# Substitutions in a nanobody against a Prevotella DUF1573 protein

The target is a DUF1573 domain-containing protein from unclassified Prevotella.

Target sequence: MKIHCGRIGIIVFFMCIVYSSCTKNKQKSLVLSKYECNFGKVRHGVLCADFVKLYNKGKKDIRVSRVGGDCGCTTVLIDRRIIVPGDSTVLHFSLDTKEKIGKIVNYIIIEANTDSVVHYVRLLATVE

Starting nanobody, numbered sequentially rather than by an antibody scheme: QVQLQESGGGLVQAGGSLRLSCAASGRTFSILAMGWFRQAPGKEREFVAAIVWRTGYTKYVDSVKGRFTISRDNSKNTVYLEMNSLKPEDTAVYYCGAHVAGAGDADDADAYNYWGQGTQVTVSS

Computed backbone of the complex, before any changes:
């Protein structure tokens, strides 16, 4: 049972140790094939689509717990959420420009059981 | 606001071939991917194949690899499933789905926002 000053410190230390043993050991990490996708100049109303590969460069399975965009204008489809060491998965996405004009900055957001939980792909377009 | 209509199902002998079509209409501009799923009586809907509209990326369930081919026609809002070397276990209602919004997995039916009515494929021995 967690309790106050001394026991809170023990639980924090225990959680940090457990966390380090399970999640933070070692340099294995989710690596993206790119961290920015620039669609350049696009006509108003074009659906911009691309993909990014997610590589497991570590020694443990990576589980992608969440994928999504920062607005309803982005649509995301992931091929597989469990990535064994040395393997990859593909994340497909689109950006709907129908009601947009000018310079656009949006993000794909990826959460995984990695040292840094959150990973981003920045999406850029200039909608004319 | 996407409407999907499957066609091309029917009765075929084992070892035979069929080509399914799925015509999309309505707000098709927003389609990121389309997929084929199938459902046999008393079973859950099973992923068969998917195609990402703009890139042409495809994914198949292992049991159909080498036998089925998913494709699309660039000039029509239509996706095809060419089914060769058909087996009795391929017997099912085949549904076409479209992923147009949100986030999901390519082989998860819940990722697909719109569905057709289905077309029956029956493979006799």
């Amino acid at each position: 049972m967690k309790i106050h000053c001394g026991r809170i410190g023990i639980i924090v230390f225990f959680m940090c140790i457990v966390y380090s043993s399970c999640t933070k050991n070692k340099q294995k990490s989710l690596v993206l094939s790119k961290y920015e996708c620039n669609f350049g100049k696009v006509r108003h109303g074009v659906l911009c689509a691309d993909f990014v590969k997610l590589y497991n460069k570590g020694k443990k399975d990576i589980r992608v717990s969440r994928v999504g965009g920062d607005c309803g204008c982005t649509t995301v489809l992931i091929d597989r959420r469990i990535i064994v060491p040395g393997d990859s998965t593909v994340l497909h996405f689109s950006l709907d420009t129908k009601e947009k004009i000018g310079k656009i900055v949006n993000y794909i957001i990826i959460e995984a059981n990695t040292d840094s939980v959150v990973h981003y792909v920045r999406l850029l377009a200039t909608v004319e | 606001q996407v409407q999907l209509q499957e066609s091309g199902g029917g009765l075929v002998q084992a070892g035979g071939s069929l080509r399914l079509s799925c015509a999309a209409s309505g707000r098709t501009f927003s389609i990121l991917a389309m997929g084929w799923f199938r459902q046999a009586p008393g079973k859950e809907r099973e992923f068969v194949a998917a195609i990402v509209w703009r890139t042409g990326y495809t994914k198949y369930v292992d049991s159909v690899k080498g036998r089925f081919t998913i494709s699309r026609d660039n000039s029509k809002n239509t996706v095809y499933l060419e089914m060769n070397s058909l087996k009795p276990e391929d017997t099912a209602v085949y549904y076409c789905g479209a992923h147009v919004a949100g986030a999901g997995d390519a082989d998860d039916a819940d990722a697909y926002n719109y569905w057709g009515q289905g077309t029956q494929v029956t493979v006799s021995s």

All structures and outcomes here come from comparing computed models, and none is measured.

## Trial 1: V100I and D105N

Q: In the binder's CDR3, the Val100 backbone hydrogen-bonds to target Thr75, while Asp105 rests against target Ile78 and forms a salt bridge with Arg81. What do V100I and D105N do together?

A: Predicted affinity falls sharply, and the variant cannot be placed reliably on the target. Neutral asparagine would give up the salt bridge, a plausible cause, though the larger isoleucine may contribute. The starting sequence remains the working design.

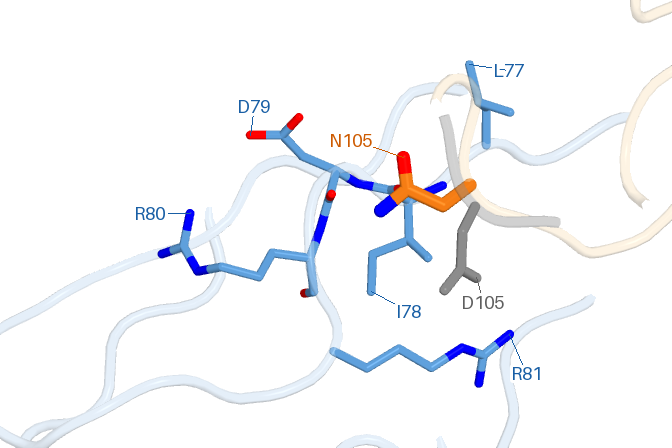
D105N overlaid on the earlier pose near target Ile78 and Arg81, with the old side chain gray, the new one orange and target residues blue. Dashes in these pictures mark polar contacts in a single prediction; the text follows the consensus of the predictions, so the two can differ.

## Trial 2: A101S

Q: Ala101 in the binder's CDR3 only grazes target Thr75. Does adding a hydroxyl through A101S matter?

A: Predicted affinity rises, and A101S joins the working design. Serine meets Thr75 just as lightly, so the contacts do not explain the gain.

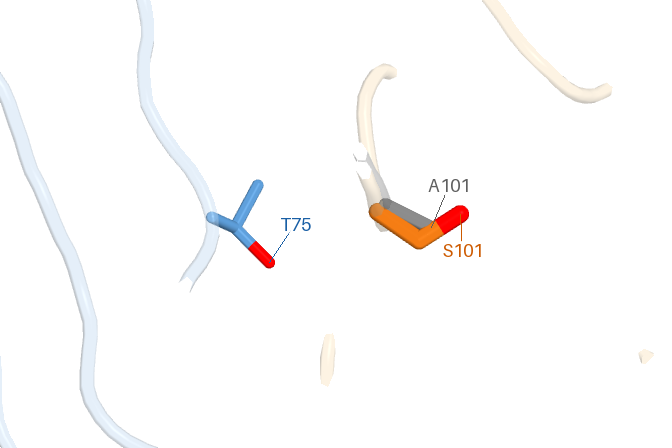
A101S beside target Thr75.

## Trial 3: S30T

Q: Binder Ser30, in CDR1, brushes target Leu47. What comes of the extra methyl group in S30T?

A: Predicted affinity holds about steady, so Ser30 stays. Threonine also just brushes Leu47, while binder Arg54 stops packing against that leucine. This contact seems to contribute little.

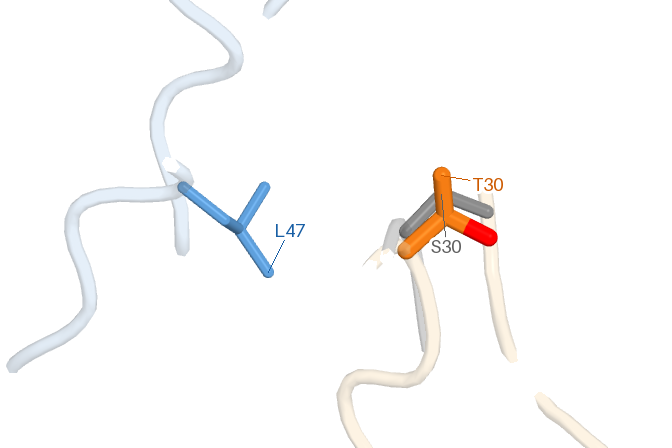
S30T beside target Leu47.

## Trial 4: H99E

Q: His99 in the binder's CDR3 lies against target Thr75 and Leu77 and hydrogen-bonds to the Val76 backbone between them. How does H99E fare?

A: There is a large fall in predicted affinity, with no dependable model of the complex. Glutamate lacks the ring and, when charged, cannot donate a side-chain hydrogen bond, so it probably suits this strand poorly.

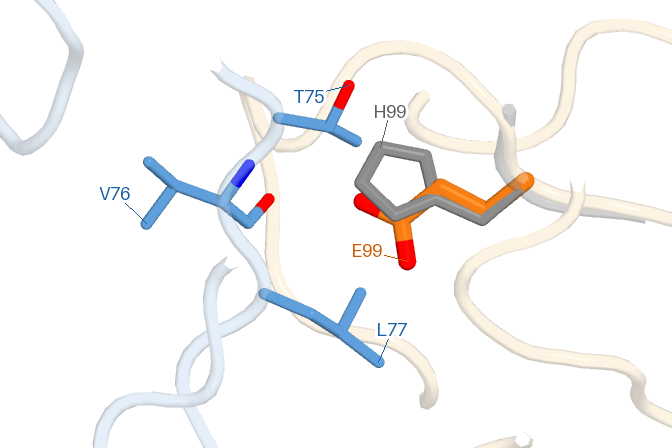
H99E overlaid on the earlier pose, with target Thr75, Val76 and Leu77.

## Trial 5: Y57W

Q: Binder Tyr57, in CDR2, sits against target Asp79 and His92 and hydrogen-bonds to Asp79. What happens with Y57W?

A: Predicted affinity rises, and the working design now carries A101S and Y57W. Tryptophan keeps both neighbors and also reaches target Val90. Its broader nonpolar surface appears to outweigh the loss of the hydrogen bond and of binder Arg54's packing against target Leu47.

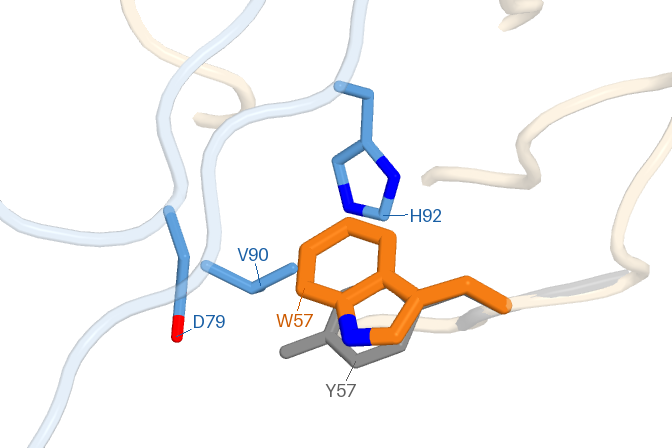
Y57W among target Asp79, Val90 and His92.

## Trial 6: H99F

Q: Binder His99 combines packing against target Thr75 and Leu77 with a hydrogen bond to Val76. What does a different ring, through H99F, bring?

A: Predicted affinity falls steeply. Phenylalanine preserves the packing but cannot make the hydrogen bond. Binder Leu32 also loses its packing against target Val76, as does binder Asp105 against target Ile78, suggesting that histidine's size and polarity help seat the surrounding interface.

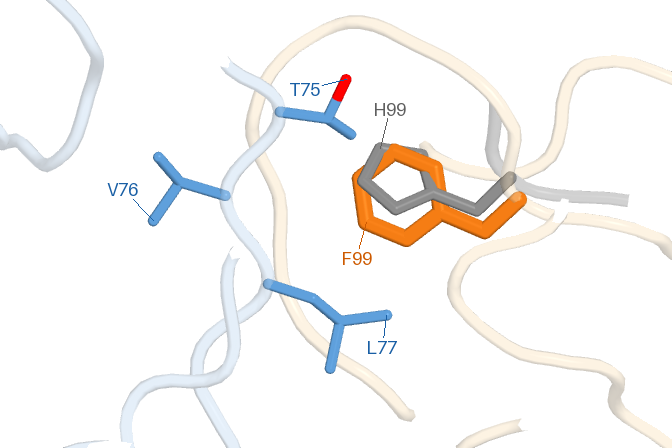
H99F against target Thr75, Val76 and Leu77.

## Trial 7: R54E

Q: Arg54 in the binder's CDR2 leans on target Ala49. What follows when R54E reverses its charge?

A: Predicted affinity is essentially unchanged, and the substitution is not kept. Glutamate leans on Ala49 too, so charge seems unimportant beside this small nonpolar residue.

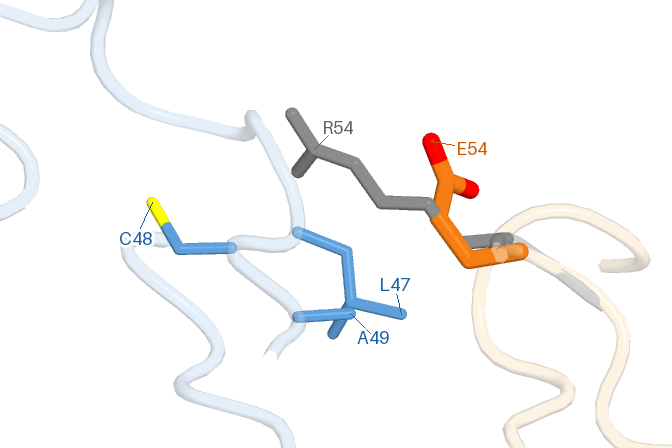
R54E near target Leu47, Cys48 and Ala49.

## Trial 8: R27N and H99Y

Q: Binder Arg27, in CDR1, lies near the similarly positive target Lys98, while binder His99 engages target Thr75, Val76 and Leu77. What is the effect of R27N with H99Y?

A: The pair causes a large fall in predicted affinity. Asn27 finds no lasting partner. Tyr99 retains both the packing and the hydrogen bond, yet binder Leu32 loses its packing against target Val76 and Phe93. The larger ring may disturb the nearby fit, although its effect cannot be separated from that of R27N.

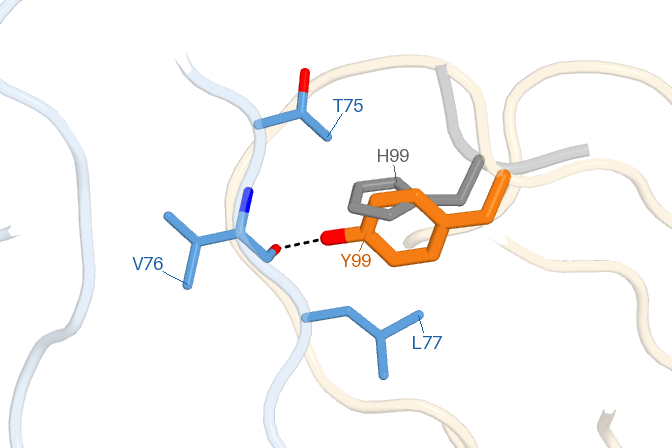
H99Y against target Thr75, Val76 and Leu77.

## Trial 9: H99Q

Q: H99Q puts a neutral amide where binder His99 contacts target Thr75 and Leu77 and bonds to the Val76 backbone. How does the design respond?

A: Predicted affinity falls far below that of the working design, and no convincing bound arrangement emerges. Glutamine can form hydrogen bonds but is more flexible. Taken together, the variants here suggest a need for a ring that is both compact and polar.

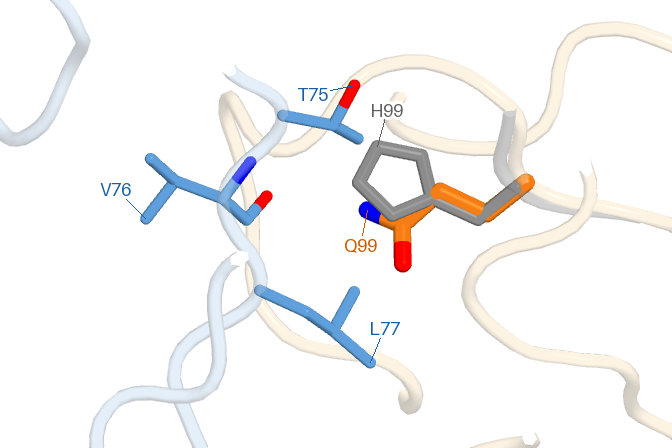
H99Q overlaid on the earlier pose, with target Thr75, Val76 and Leu77.

## Trial 10: W57Q and A111L

Q: Binder Trp57 covers target Asp79, Val90 and His92, and binder Ala111, in CDR3, skims target Leu77. What do W57Q and A111L do?

A: Predicted affinity falls heavily, leaving the binder's placement uncertain. Removing the broad aromatic surface probably costs packing, and leucine may add crowding, but neither effect is isolated.

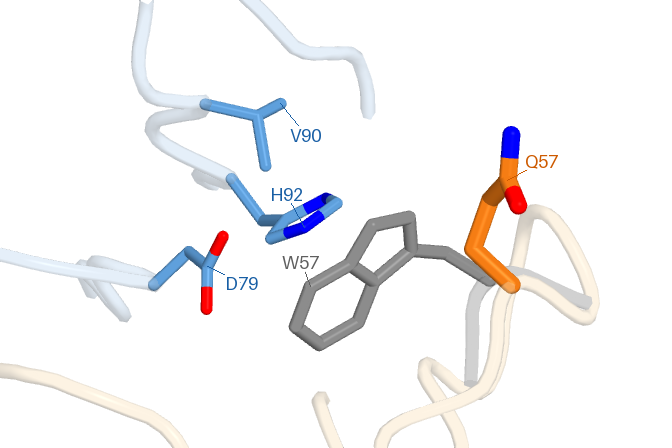
W57Q overlaid on the earlier pose, with target Asp79, Val90 and His92.

## Trial 11: G104L

Q: Gly104 in the binder's CDR3 hydrogen-bonds, backbone to backbone, with target Val76 and Ile78. What happens when G104L gives it a side chain?

A: A sharp fall in predicted affinity follows, without a trustworthy pose. Glycine's small size and conformational freedom probably let the loop pair with the target strand in a way leucine cannot.

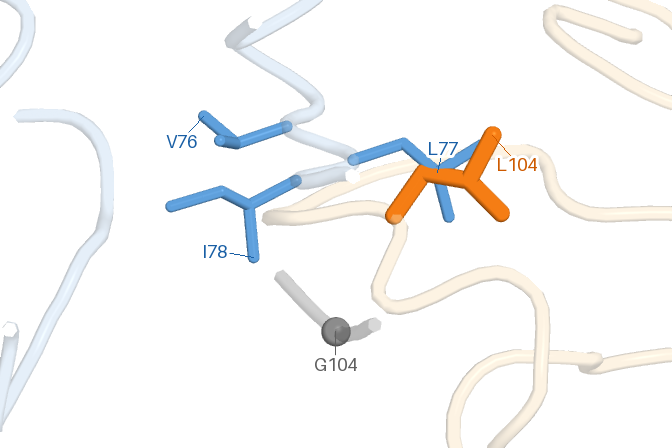
G104L overlaid on the earlier pose, with target Val76, Leu77 and Ile78.

## Trial 12: A111Y

Q: Binder Ala111 makes only faint contact with target Leu77. How does the much larger side chain of A111Y fare?

A: Predicted affinity falls a long way. Tyrosine merely grazes target Arg81 instead and gains no firm packing. The bulk may disturb the shape of CDR3, though the contacts alone do not explain so large a loss.

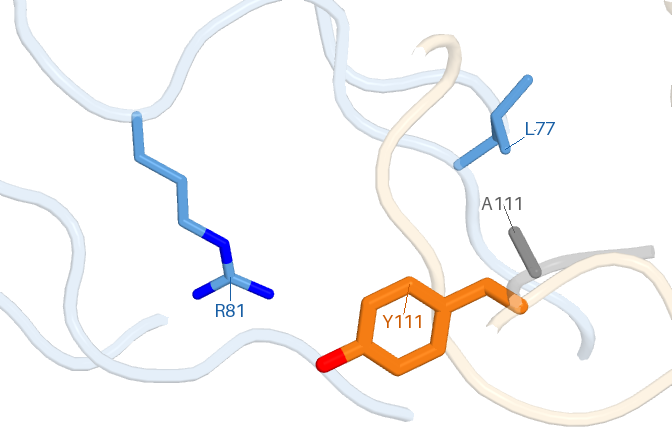
A111Y near target Leu77 and Arg81.

## Trial 13: F29L and G102H

Q: Phe29 in the binder's CDR1 lightly meets target Gly45 and Leu47, while Gly102 in its CDR3 shares a backbone hydrogen bond with target Val76. What results from F29L with G102H?

A: Predicted affinity falls steeply, and the complex cannot be modelled with confidence. Histidine may obstruct the close approach of the backbones, but a contribution from F29L cannot be excluded.

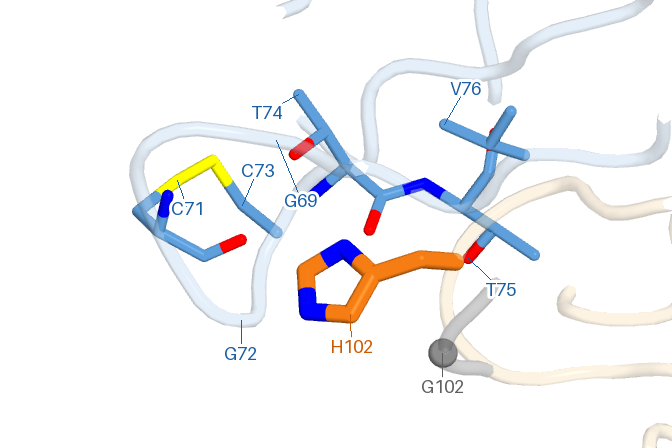
G102H overlaid on the earlier pose, near target Thr74, Thr75 and Val76.

## Trial 14: F29S and R54H

Q: Binder Phe29 skims target Gly45 and Leu47, and binder Arg54 rests on target Ala49. What results from F29S with R54H?

A: Predicted affinity rises, and both substitutions enter the working design. Ser29 brushes Leu47, and His54 still rests on Ala49. Replacing a poorly buried hydrophobic ring might help, but the contacts offer no clear explanation, and neither substitution can be credited alone.

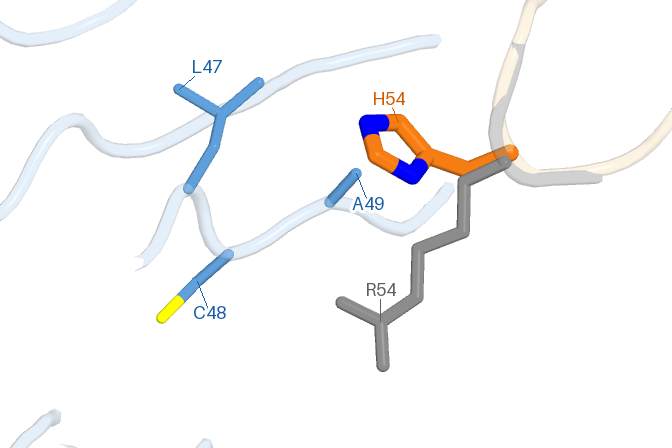
R54H near target Leu47, Cys48 and Ala49.

## Trial 15: L32K and G102A

Q: Binder Leu32, in CDR1, nestles against target Thr75, Val76 and Phe93, and binder Gly102 bonds to the Val76 backbone. What do L32K and G102A do together?

A: Predicted affinity falls sharply, with no reliable placement for the variant. Lysine would bring charge into a largely nonpolar patch, and alanine could hinder the backbone pairing. Either or both may be responsible.

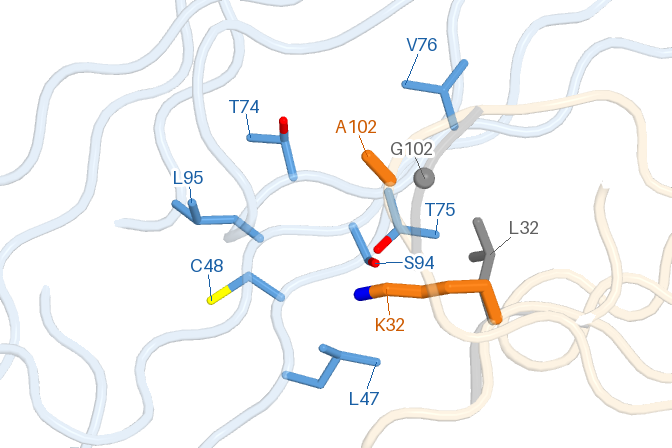
L32K and G102A overlaid on the earlier pose, near target Leu47, Thr75 and Val76.

## The design with F29S, R54H, Y57W and A101S

The best design is the one from trial 14, with a predicted affinity far above that of the starting nanobody.

Final sequence: QVQLQESGGGLVQAGGSLRLSCAASGRTSSILAMGWFRQAPGKEREFVAAIVWHTGWTKYVDSVKGRFTISRDNSKNTVYLEMNSLKPEDTAVYYCGAHVSGAGDADDADAYNYWGQGTQVTVSS

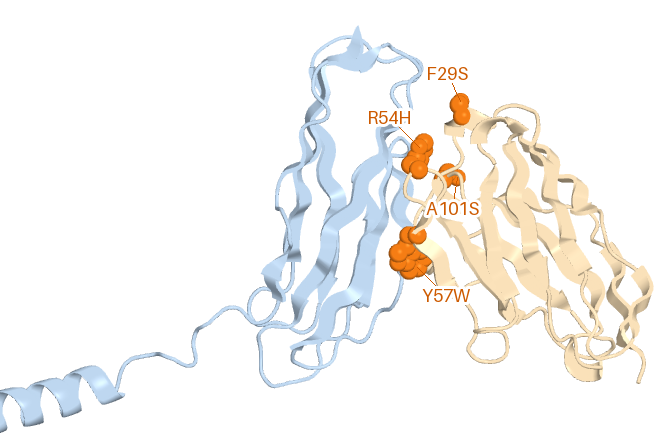
The final complex, with the target pale blue, the binder pale orange and the side chains changed from the start as orange spheres.

## What this target wants from a binder

The predictions favor a CDR3 that runs along the target strand from Thr75 to Ile78, hydrogen-bonding through the backbones of binder Val100, Gly102, Gly104 and Ala106. On the binder, they support keeping glycine at 104 and probably 102, a small residue at 111, and serine over alanine at 101. Binder His99 appears to supply a combination of compact ring and hydrogen bond that no tested replacement matches. An acidic residue at binder position 105, facing target Arg81, also looks useful, though it is never changed alone.

Beside this strand, the models favor a broad aromatic side chain at binder position 57, covering target Asp79, Val90 and His92, and probably a hydrophobic one at 32, against target Val76 and Phe93. Binder positions 29, 30 and 54 appear more permissive. The changes to avoid, by these predictions, are replacing His99, adding bulk at the small CDR3 positions and, less certainly, putting polar or charged side chains at 32 or 57.